# Reshaping a nanobody against a Parvularcula head-tail adaptor protein

The starting design was a 117-residue nanobody (VHH), modelled against strands and loops of a head-tail adaptor protein from Parvularcula.

Target, possibly one domain of the protein: MIGELRDEIEILRPHRIVDEGGGYSFGYQSLGTVAARAERKRAARDRTFGAEQLRSRKSFLIRSRDDLIFEMRIVERGQTYRITDIQDQDQTGRFALIEGEEIMQ

Starting design: QVQLQESGGGLVQAGGSLRLSCKASGITFSKFATTWYRQAPGKERELVALIFIDGDSMTVDSVKGRFTISRDNVQNTVYLEMNNLKPEDTAVYYCNAERGRGFENYWGQGTQVTVSS

Predicted structure:
């Protein structure tokens, strides 16, 4: 299992972005890069006026970490994914299987 | 059995304040990230505020400066302080707790907040 974590992802967490007006706004902070196994899933087809769009879906297997939540984002190969599911991959709590769907635009 | 119970909602005049509480049984909030969501009639449920396991917290831009999330580990309760309430804050407010390994995700039943103009 661990020897198959040959991909790399960046994990983003919701975070306050300090603005120049003396306040802050909603944004994302990088928690760094972790080893992963990224696998493409069956894409969802979207039909928009005059065009079809495929939204990429991937799974990301990583070592478990205590701070994973659905509001985070995954960046892999320059694409950003929203988390749609998080599972205990082998029921031991050692690995998390994250399902992600590409954020369009 | 895990249960999250929201309370503190009600009817309030615009400009007023409320404090929502989310009390947990069956889990310890200090080990969970906790999020307040709200859902207005006919609208999608939306994020309002969250507090992470490490105690860092944030609010979305539409409520910044007016809402504050906090956690009391002794009382095992998460709060949402809502000040300067506006009619557009009218919604059912839901408490959600997630354990960071992603294997636990719990929701409360919600509490109604109604802000009259």
């Amino acid at each position: 299992m661990i020897g198959e974590l040959r991909d790399e992802i960046e994990i983003l967490r919701p975070h306050r972005i300090v603005d120049e007006g003396g306040g802050y706004s909603f944004g994302y902070q990088s928690l760094g890069t972790v080893a992963a196994r990224a696998e493409r899933k069956r894409a969802a087809r979207d039909r928009t006026f005059g065009a079809e769009q495929l939204r990429s879906r991937k799974s990301f297997l990583i070592r478990s970490r205590d701070d994973l939540i659905f509001e985070m984002r995954i960046v892999e190969r320059g694409q950003t994914y929203r988390i749609t599911d998080i599972q205990d991959q082998d029921q031991t709590g050692r690995f998390a299987l994250i399902e992600g769907e590409e954020i369009m635009q | 059995q895990v249960q999250l119970q929201e309370s503190g909602g009600g009817l309030v005049q615009a400009g007023g304040s409320l404090r929502l509480s989310c009390k947990a049984s069956g889990i310890t909030f200090s080990k969970f990230a906790t999020t307040w969501y709200r859902q207005a009639p006919g609208k999608e449920r939306e994020l309002v505020a969250l507090i992470f396991i490490d105690g860092d917290s944030m609010t979305v831009d539409s409520v910044k400066g007016r809402f504050t999330i906090s956690r009391d580990n002794v009382q095992n309760t998460v709060y949402l302080e809502m000040n300067n309430l506006k009619p557009e804050d009218t919604a059912v407010y839901y408490c959600n707790a997630e354990r960071g390994r992603g294997f636990e995700n719990y929701w409360g039943q919600g509490t109604q907040v109604t802000v009259s103009s």

Residues are numbered sequentially along each chain, not by an antibody scheme. All structures and binding effects came from computation rather than measurement.

The binder's CDR2 lay over target Arg13 through Arg16, with neighboring framework residues against target Tyr24, Ser25 and Phe26. Framework Tyr37 hydrogen-bonded to target Glu71. CDR3 followed the target loop from Ser64 to Phe70 and reached across to target Gln87, Asp88, Gly93 and Ala96. Each new design was made from, and compared with, the best so far, called the working design.

## L50I + D54Q

In the binder's CDR2, Leu50 rested against target Pro14 and Glu71, and Asp54 formed a salt bridge with target Arg13. Replacing them with isoleucine and glutamine was predicted to be neutral, and neither was kept. Ile50 made the same contacts as leucine, while Gln54 only grazed Arg13. That salt bridge may have been dispensable because binder Asp56 also paired with the arginine.

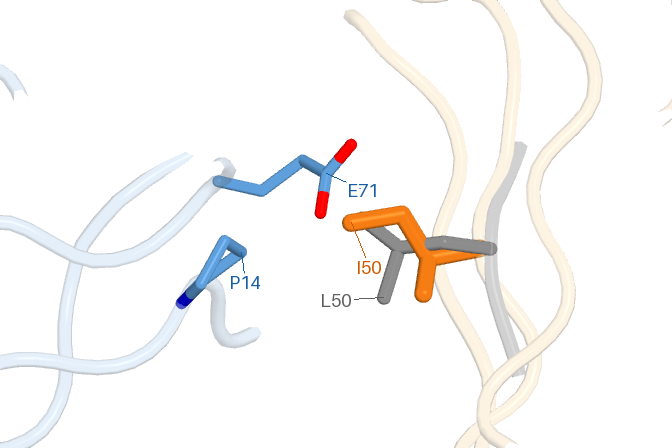
L50I beside target Pro14 and Glu71, with the old side chain gray, the new one orange and target residues blue. The close-ups each come from a single predicted structure, whose polar contacts are dashed; the text follows the consensus of the predictions, so the two can differ.

## R101G

Binder Arg101, in CDR3, touched target Ser64, formed a salt bridge with Asp66 and hydrogen-bonded to the backbones of Arg65 and Gly93. With glycine there, predicted affinity fell, so arginine stayed. Only the main-chain bond to Arg65 survived at this position, and binder Glu98 now lay near the like-charged target Glu71. In this version of the loop, the arginine's contacts were apparently worth having.

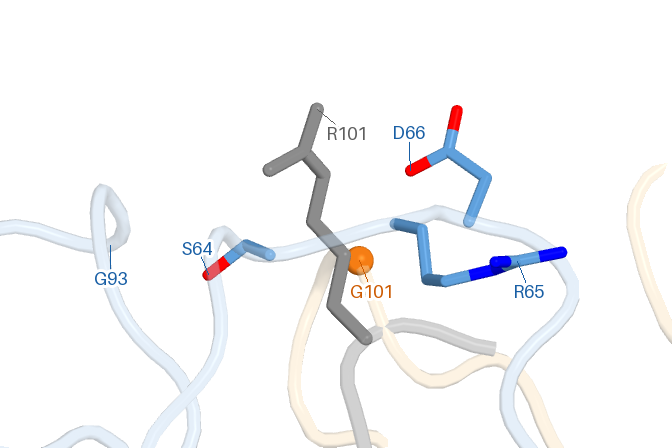
R101G with target Ser64, Arg65, Asp66 and Gly93.

## F52M + R101W

Binder Phe52, in CDR2, covered target Arg13, Pro14 and Ile69, while binder Arg101 paired with target Asp66. Methionine and tryptophan together left predicted affinity about level and were not adopted. Met52 reached the same residues as phenylalanine. Trp101 gave up the salt bridge but lay against target Ser64, Asp88 and Gly93 and hydrogen-bonded to the Arg65 backbone. The framework lost hydrogen bonds to target Tyr24 and Phe26, so gains and losses may have balanced.

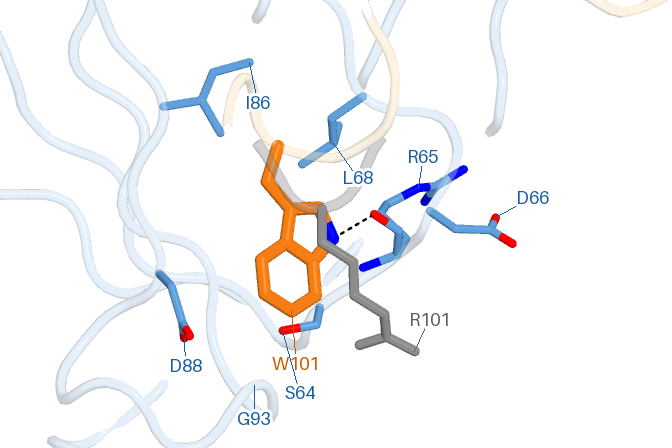
R101W among target Ser64, Arg65, Asp66, Leu68, Ile86, Asp88 and Gly93.

## R101N

Asparagine replaced binder Arg101, which spanned target Ser64, Arg65, Asp66 and Gly93. This design was predicted to bind more weakly and was dropped. Asn101 only brushed the target, probably being too short to reproduce arginine's reach and lacking its charge.

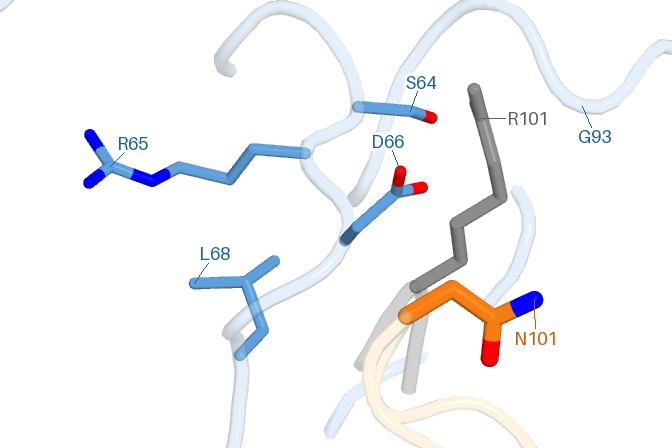
R101N near target Ser64, Arg65, Asp66, Leu68 and Gly93.

## L50Y

Binder Leu50, seated against target Pro14 and Glu71, became tyrosine. The replacement was predicted to be strongly deleterious, and leucine remained. The complex could not be modelled reliably. Since isoleucine had been tolerated, the space may suit a compact aliphatic group but not a large ring.

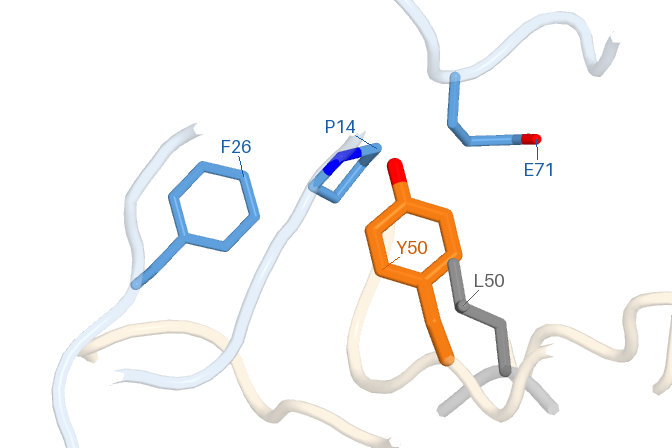
L50Y with target Pro14, Phe26 and Glu71.

## D54Y

Tyrosine took the place of binder Asp54, a salt-bridge partner of target Arg13. Predicted affinity fell sharply, and the design was discarded. No trustworthy binding arrangement emerged. The earlier glutamine design had lost the same charge without evident cost, which points to the ring's bulk or an effect on CDR2 shape.

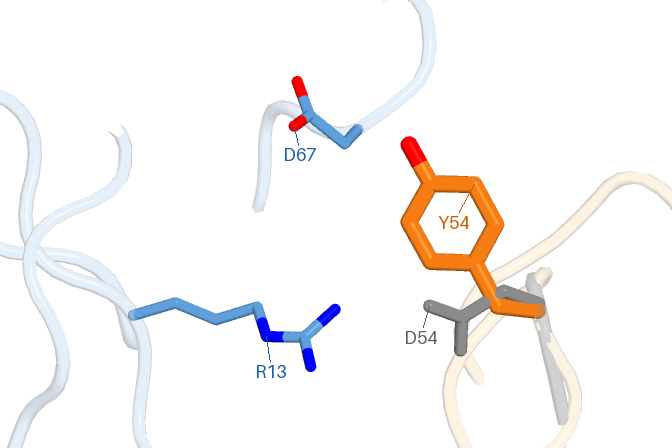
D54Y laid onto the earlier design's pose, with target Arg13 and Asp67.

## E98W + G102E

In CDR3, binder Glu98 lay against target Ile69 and Phe70 and hydrogen-bonded to the Phe70 backbone, whereas binder Gly102 skimmed target Leu68 and Ile86. With tryptophan and glutamate in their places, predicted affinity was lower, and the pair was rejected. Trp98 touched target Ile69, Phe70 and Ile86 and bonded to the Leu68 backbone instead. Glu102 found no lasting partner. Either the lost bond to Phe70 or added negative charge near an acidic target loop could have been responsible.

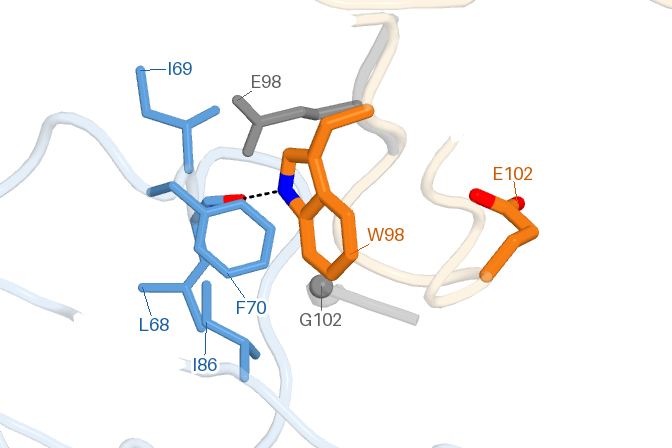
E98W + G102E with target Leu68, Ile69, Phe70 and Ile86.

## R101W

Tryptophan alone now replaced binder Arg101, the partner of target Asp66. The design was predicted to bind much more weakly and was set aside. Its placement on the target was uncertain, leaving no contacts to explain why tryptophan had been tolerated alongside F52M. A neutral pair evidently need not consist of neutral replacements.

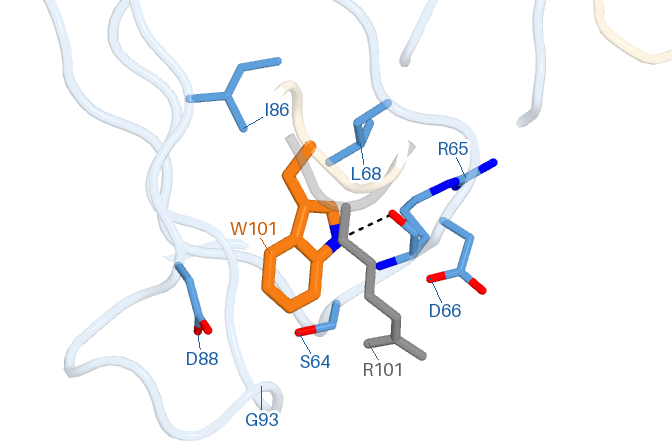
R101W alongside target Ser64, Arg65, Asp66, Leu68, Ile86, Asp88 and Gly93.

## I53F + R99H

Binder Ile53 in CDR2 lightly touched target Asp66, as did binder Arg99 in CDR3, which also brushed target Leu68. Replacing them with phenylalanine and histidine was predicted to be beneficial, and this became the working design.

Both new side chains stayed peripheral, but contacts shifted nearby. Binder Gly100 gained a main-chain hydrogen bond with target Asp67, binder Arg101 lost its contacts with target Ser64 and Arg65, and binder Glu98 sat near target Glu71. The benefit may have come from reseating CDR3, though neither replacement can be credited alone.

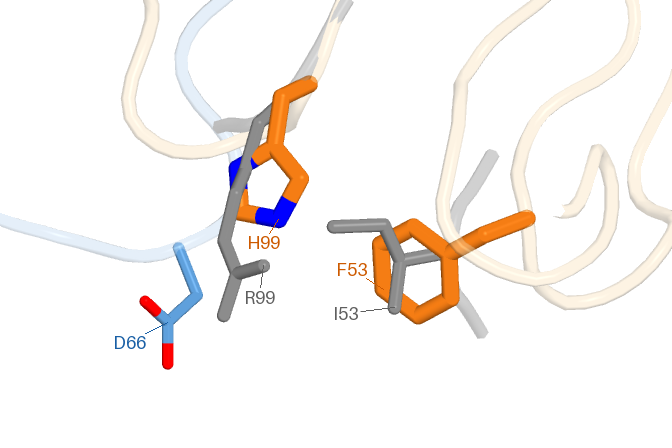
I53F + R99H with target Asp66.

## E98A

Binder Glu98 still lay along target Ile69 and bonded to the Phe70 backbone, with its charge close to target Glu71. Shortening it to alanine lowered predicted affinity greatly, so glutamate was retained. The model gave no dependable complex. The side chain's packing and hydrogen bond probably outweighed any repulsion, and tryptophan's milder result would fit its having preserved the packing.

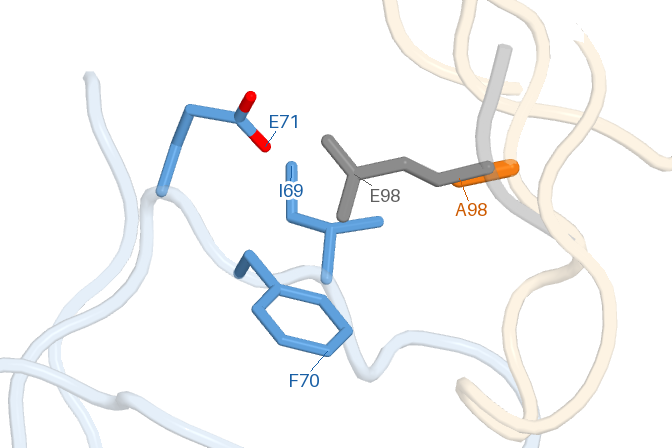
E98A beside target Ile69, Phe70 and Glu71.

## F52L

Leucine replaced binder Phe52 over target Arg13, Pro14 and Ile69. Predicted affinity was essentially unchanged, and the working design kept phenylalanine. Leu52 made only glancing contact with those residues. Together with the methionine design, this suggested that an aromatic ring was optional here.

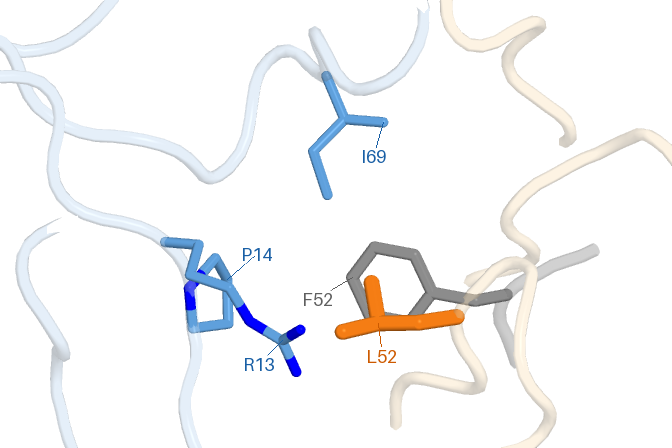
F52L over target Arg13, Pro14 and Ile69.

## R101W

In the working design carrying Phe53 and His99, binder Arg101 held target Asp66 and the Gly93 backbone. Tryptophan in its place was predicted to be highly deleterious and was not taken forward. Again no credible complex resulted. The ring may be hard to accommodate, although its tolerance alongside Met52 argues against a simple size limit.

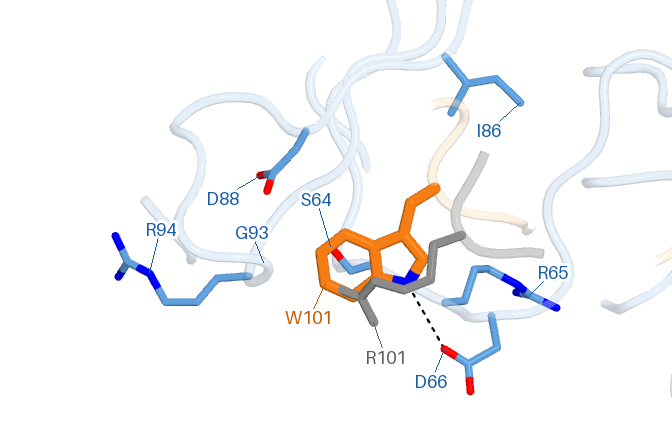
R101W with target Ser64, Arg65, Asp66, Ile86, Asp88, Gly93 and Arg94.

## R101G

Glycine replaced the same binder Arg101, removing the side chain that reached target Asp66 and Gly93. Predicted affinity rose, and the replacement joined the working design.

Gly101 formed a main-chain hydrogen bond with target Arg65. Binder Gly100 exchanged its bonds to target Asp67 and Leu68 for one to Asp66, binder His99 settled against Asp66, and binder Phe103 reached target Ser64. The same replacement had been unfavorable in the starting design. After I53F + R99H, arginine had fewer contacts to lose, and glycine's flexibility may have let the loop fit more closely.

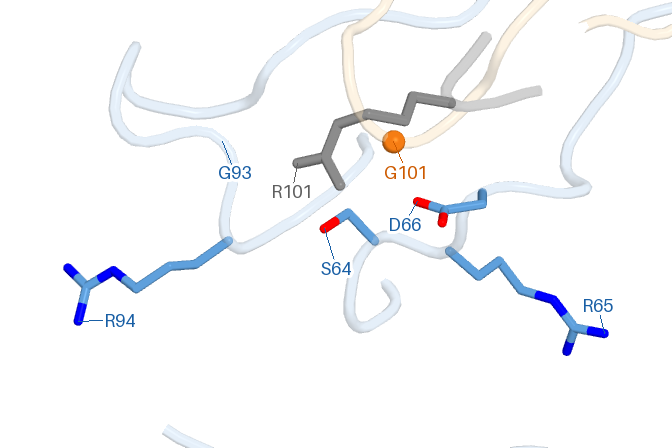
R101G near target Ser64, Arg65, Asp66, Gly93 and Arg94.

## L50S + G100S

Binder Leu50 now touched target Glu71, and binder Gly100 bonded to target Asp66 through its main chain. With serine at both positions, predicted affinity was far lower, and neither was kept. No convincing complex was obtained. Serine could have removed useful nonpolar packing at 50, restricted the backbone at 100, or both.

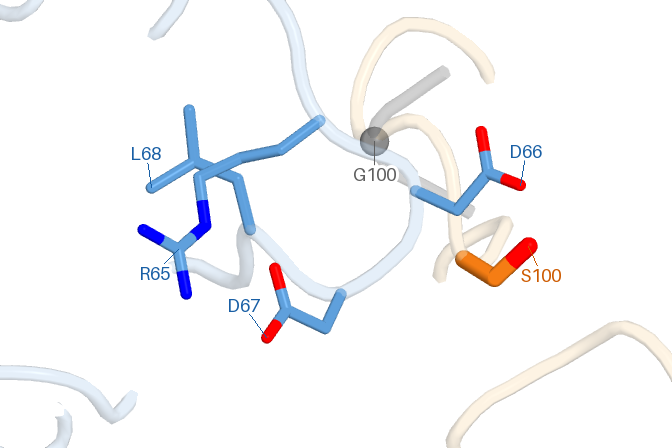
G100S laid onto the earlier design's pose, with target Arg65, Asp66, Asp67 and Leu68.

## G102R

Binder Gly102, which had no persistent target contact, became arginine. This design was predicted to bind more tightly and became the working design.

Arg102 had no steady partner either, so direct contacts do not explain the gain. Elsewhere, binder Leu47 met target Glu71, binder Leu50 regained target Pro14, and binder Asp54 recovered its salt bridge with target Arg13. Binder Glu98 no longer sat close to Glu71. Arginine may have shaped the loop or complemented the acidic surface from a distance, either of which would fit the poorer result of the pair containing G102E.

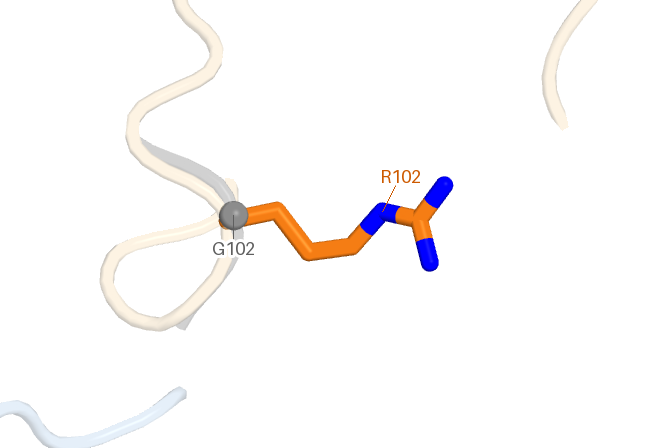
G102R, with no target residue close enough to be drawn.

## F103Q

Binder Phe103, in CDR3, nestled among target Ser64, Ile86, Gln87, Asp88, Gly93 and Ala96. Glutamine there was predicted to be severely deleterious, so phenylalanine stayed. The binder could no longer be placed with confidence. A flexible polar side chain probably could not fill this site as the flat, hydrophobic ring did.

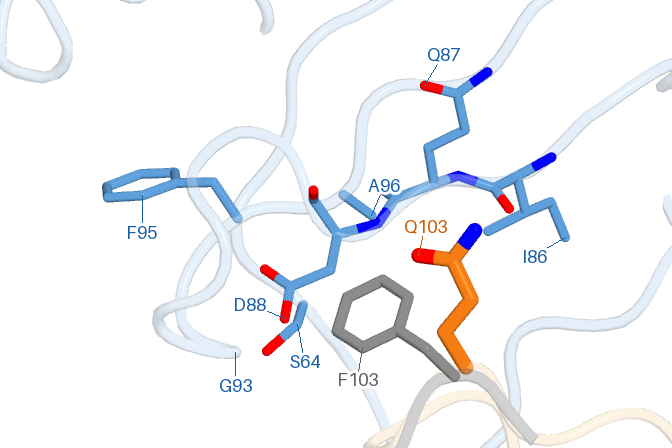
F103Q laid onto the earlier design's pose, with target Ser64, Ile86, Gln87, Asp88, Gly93, Phe95 and Ala96.

## G101N

Asparagine replaced binder Gly101, whose main chain bonded to target Arg65. Predicted affinity fell, and glycine was retained. Asn101 leaned on target Asp66 but lost the Arg65 bond, while binder His99 lost Asp66 and binder Asp54 lost target Arg13. As before, asparagine seemed to offer neither arginine's reach nor glycine's freedom.

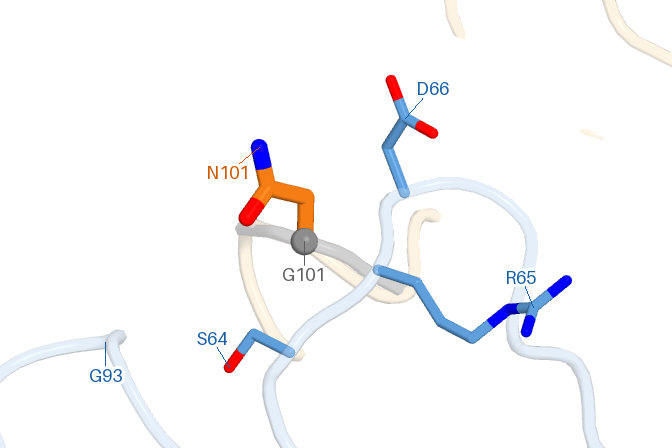
G101N with target Ser64, Arg65, Asp66 and Gly93.

## T59Y + G100N

Binder Thr59, in CDR2, just reached target Phe26, and binder Gly100 shared a main-chain bond with target Asp66. With tyrosine and asparagine there, the design was predicted to bind far more weakly and was rejected. Its binding arrangement was unresolved. Both designs that replaced Gly100 fared badly, hinting at a need for glycine, but each carried another replacement.

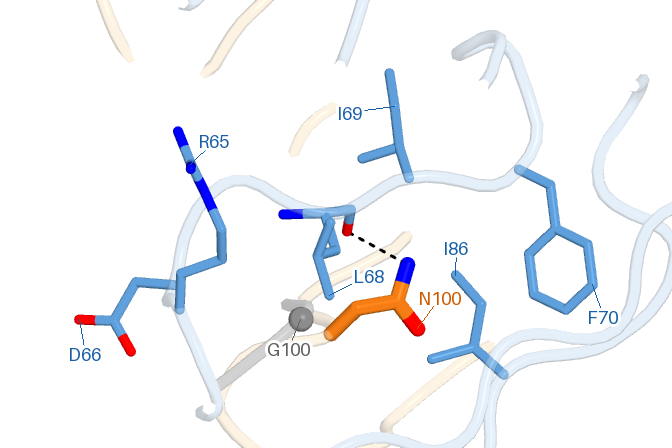
G100N near target Arg65, Asp66, Leu68, Ile69, Phe70 and Ile86.

## The final design

The best design carried I53F + R99H + R101G + G102R. Its predicted affinity was much higher than that of the starting design, and its interface was modelled with confidence. Binder Phe53 now rested against target Asp67.

Final sequence: QVQLQESGGGLVQAGGSLRLSCKASGITFSKFATTWYRQAPGKERELVALIFFDGDSMTVDSVKGRFTISRDNVQNTVYLEMNNLKPEDTAVYYCNAEHGGRFENYWGQGTQVTVSS

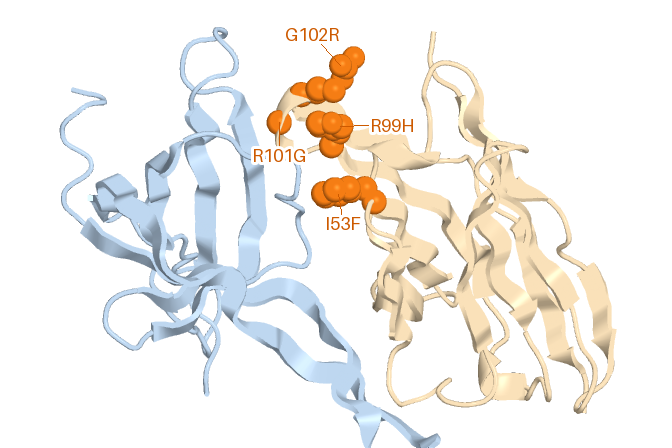
The whole final complex, with the target pale blue, the binder pale orange and side chains that differ from the start as orange spheres.

## What this target wants from a binder

In CDR3, the predictions favor phenylalanine at binder position 103, against target Ile86 and Ala96, and glutamate at 98, reaching the target Phe70 backbone. Between them, they favor histidine at 99, glycines at 100 and 101 that bond to the main chain of target Asp66 and Arg65, and arginine at 102. Glycine at 101 was preferred only once Phe53 and His99 were present.

In CDR2, they favor a compact aliphatic residue at 50 and accept several hydrophobic side chains at 52, over target Pro14. Binder Asp54 and Asp56 complement target Arg13, although glutamine at 54 was tolerated alongside L50I. Binder Tyr37, Leu47, Met58, Val60, Asp61 and Lys64 complete the modelled interface but were never varied.

The predictions argue against tyrosine at binder positions 50 or 54, alanine at 98, glutamine at 103, asparagine at 101, and tryptophan at 101 as a lone replacement. More tentatively, they disfavor adding a side chain at 100 or a negative charge at 102.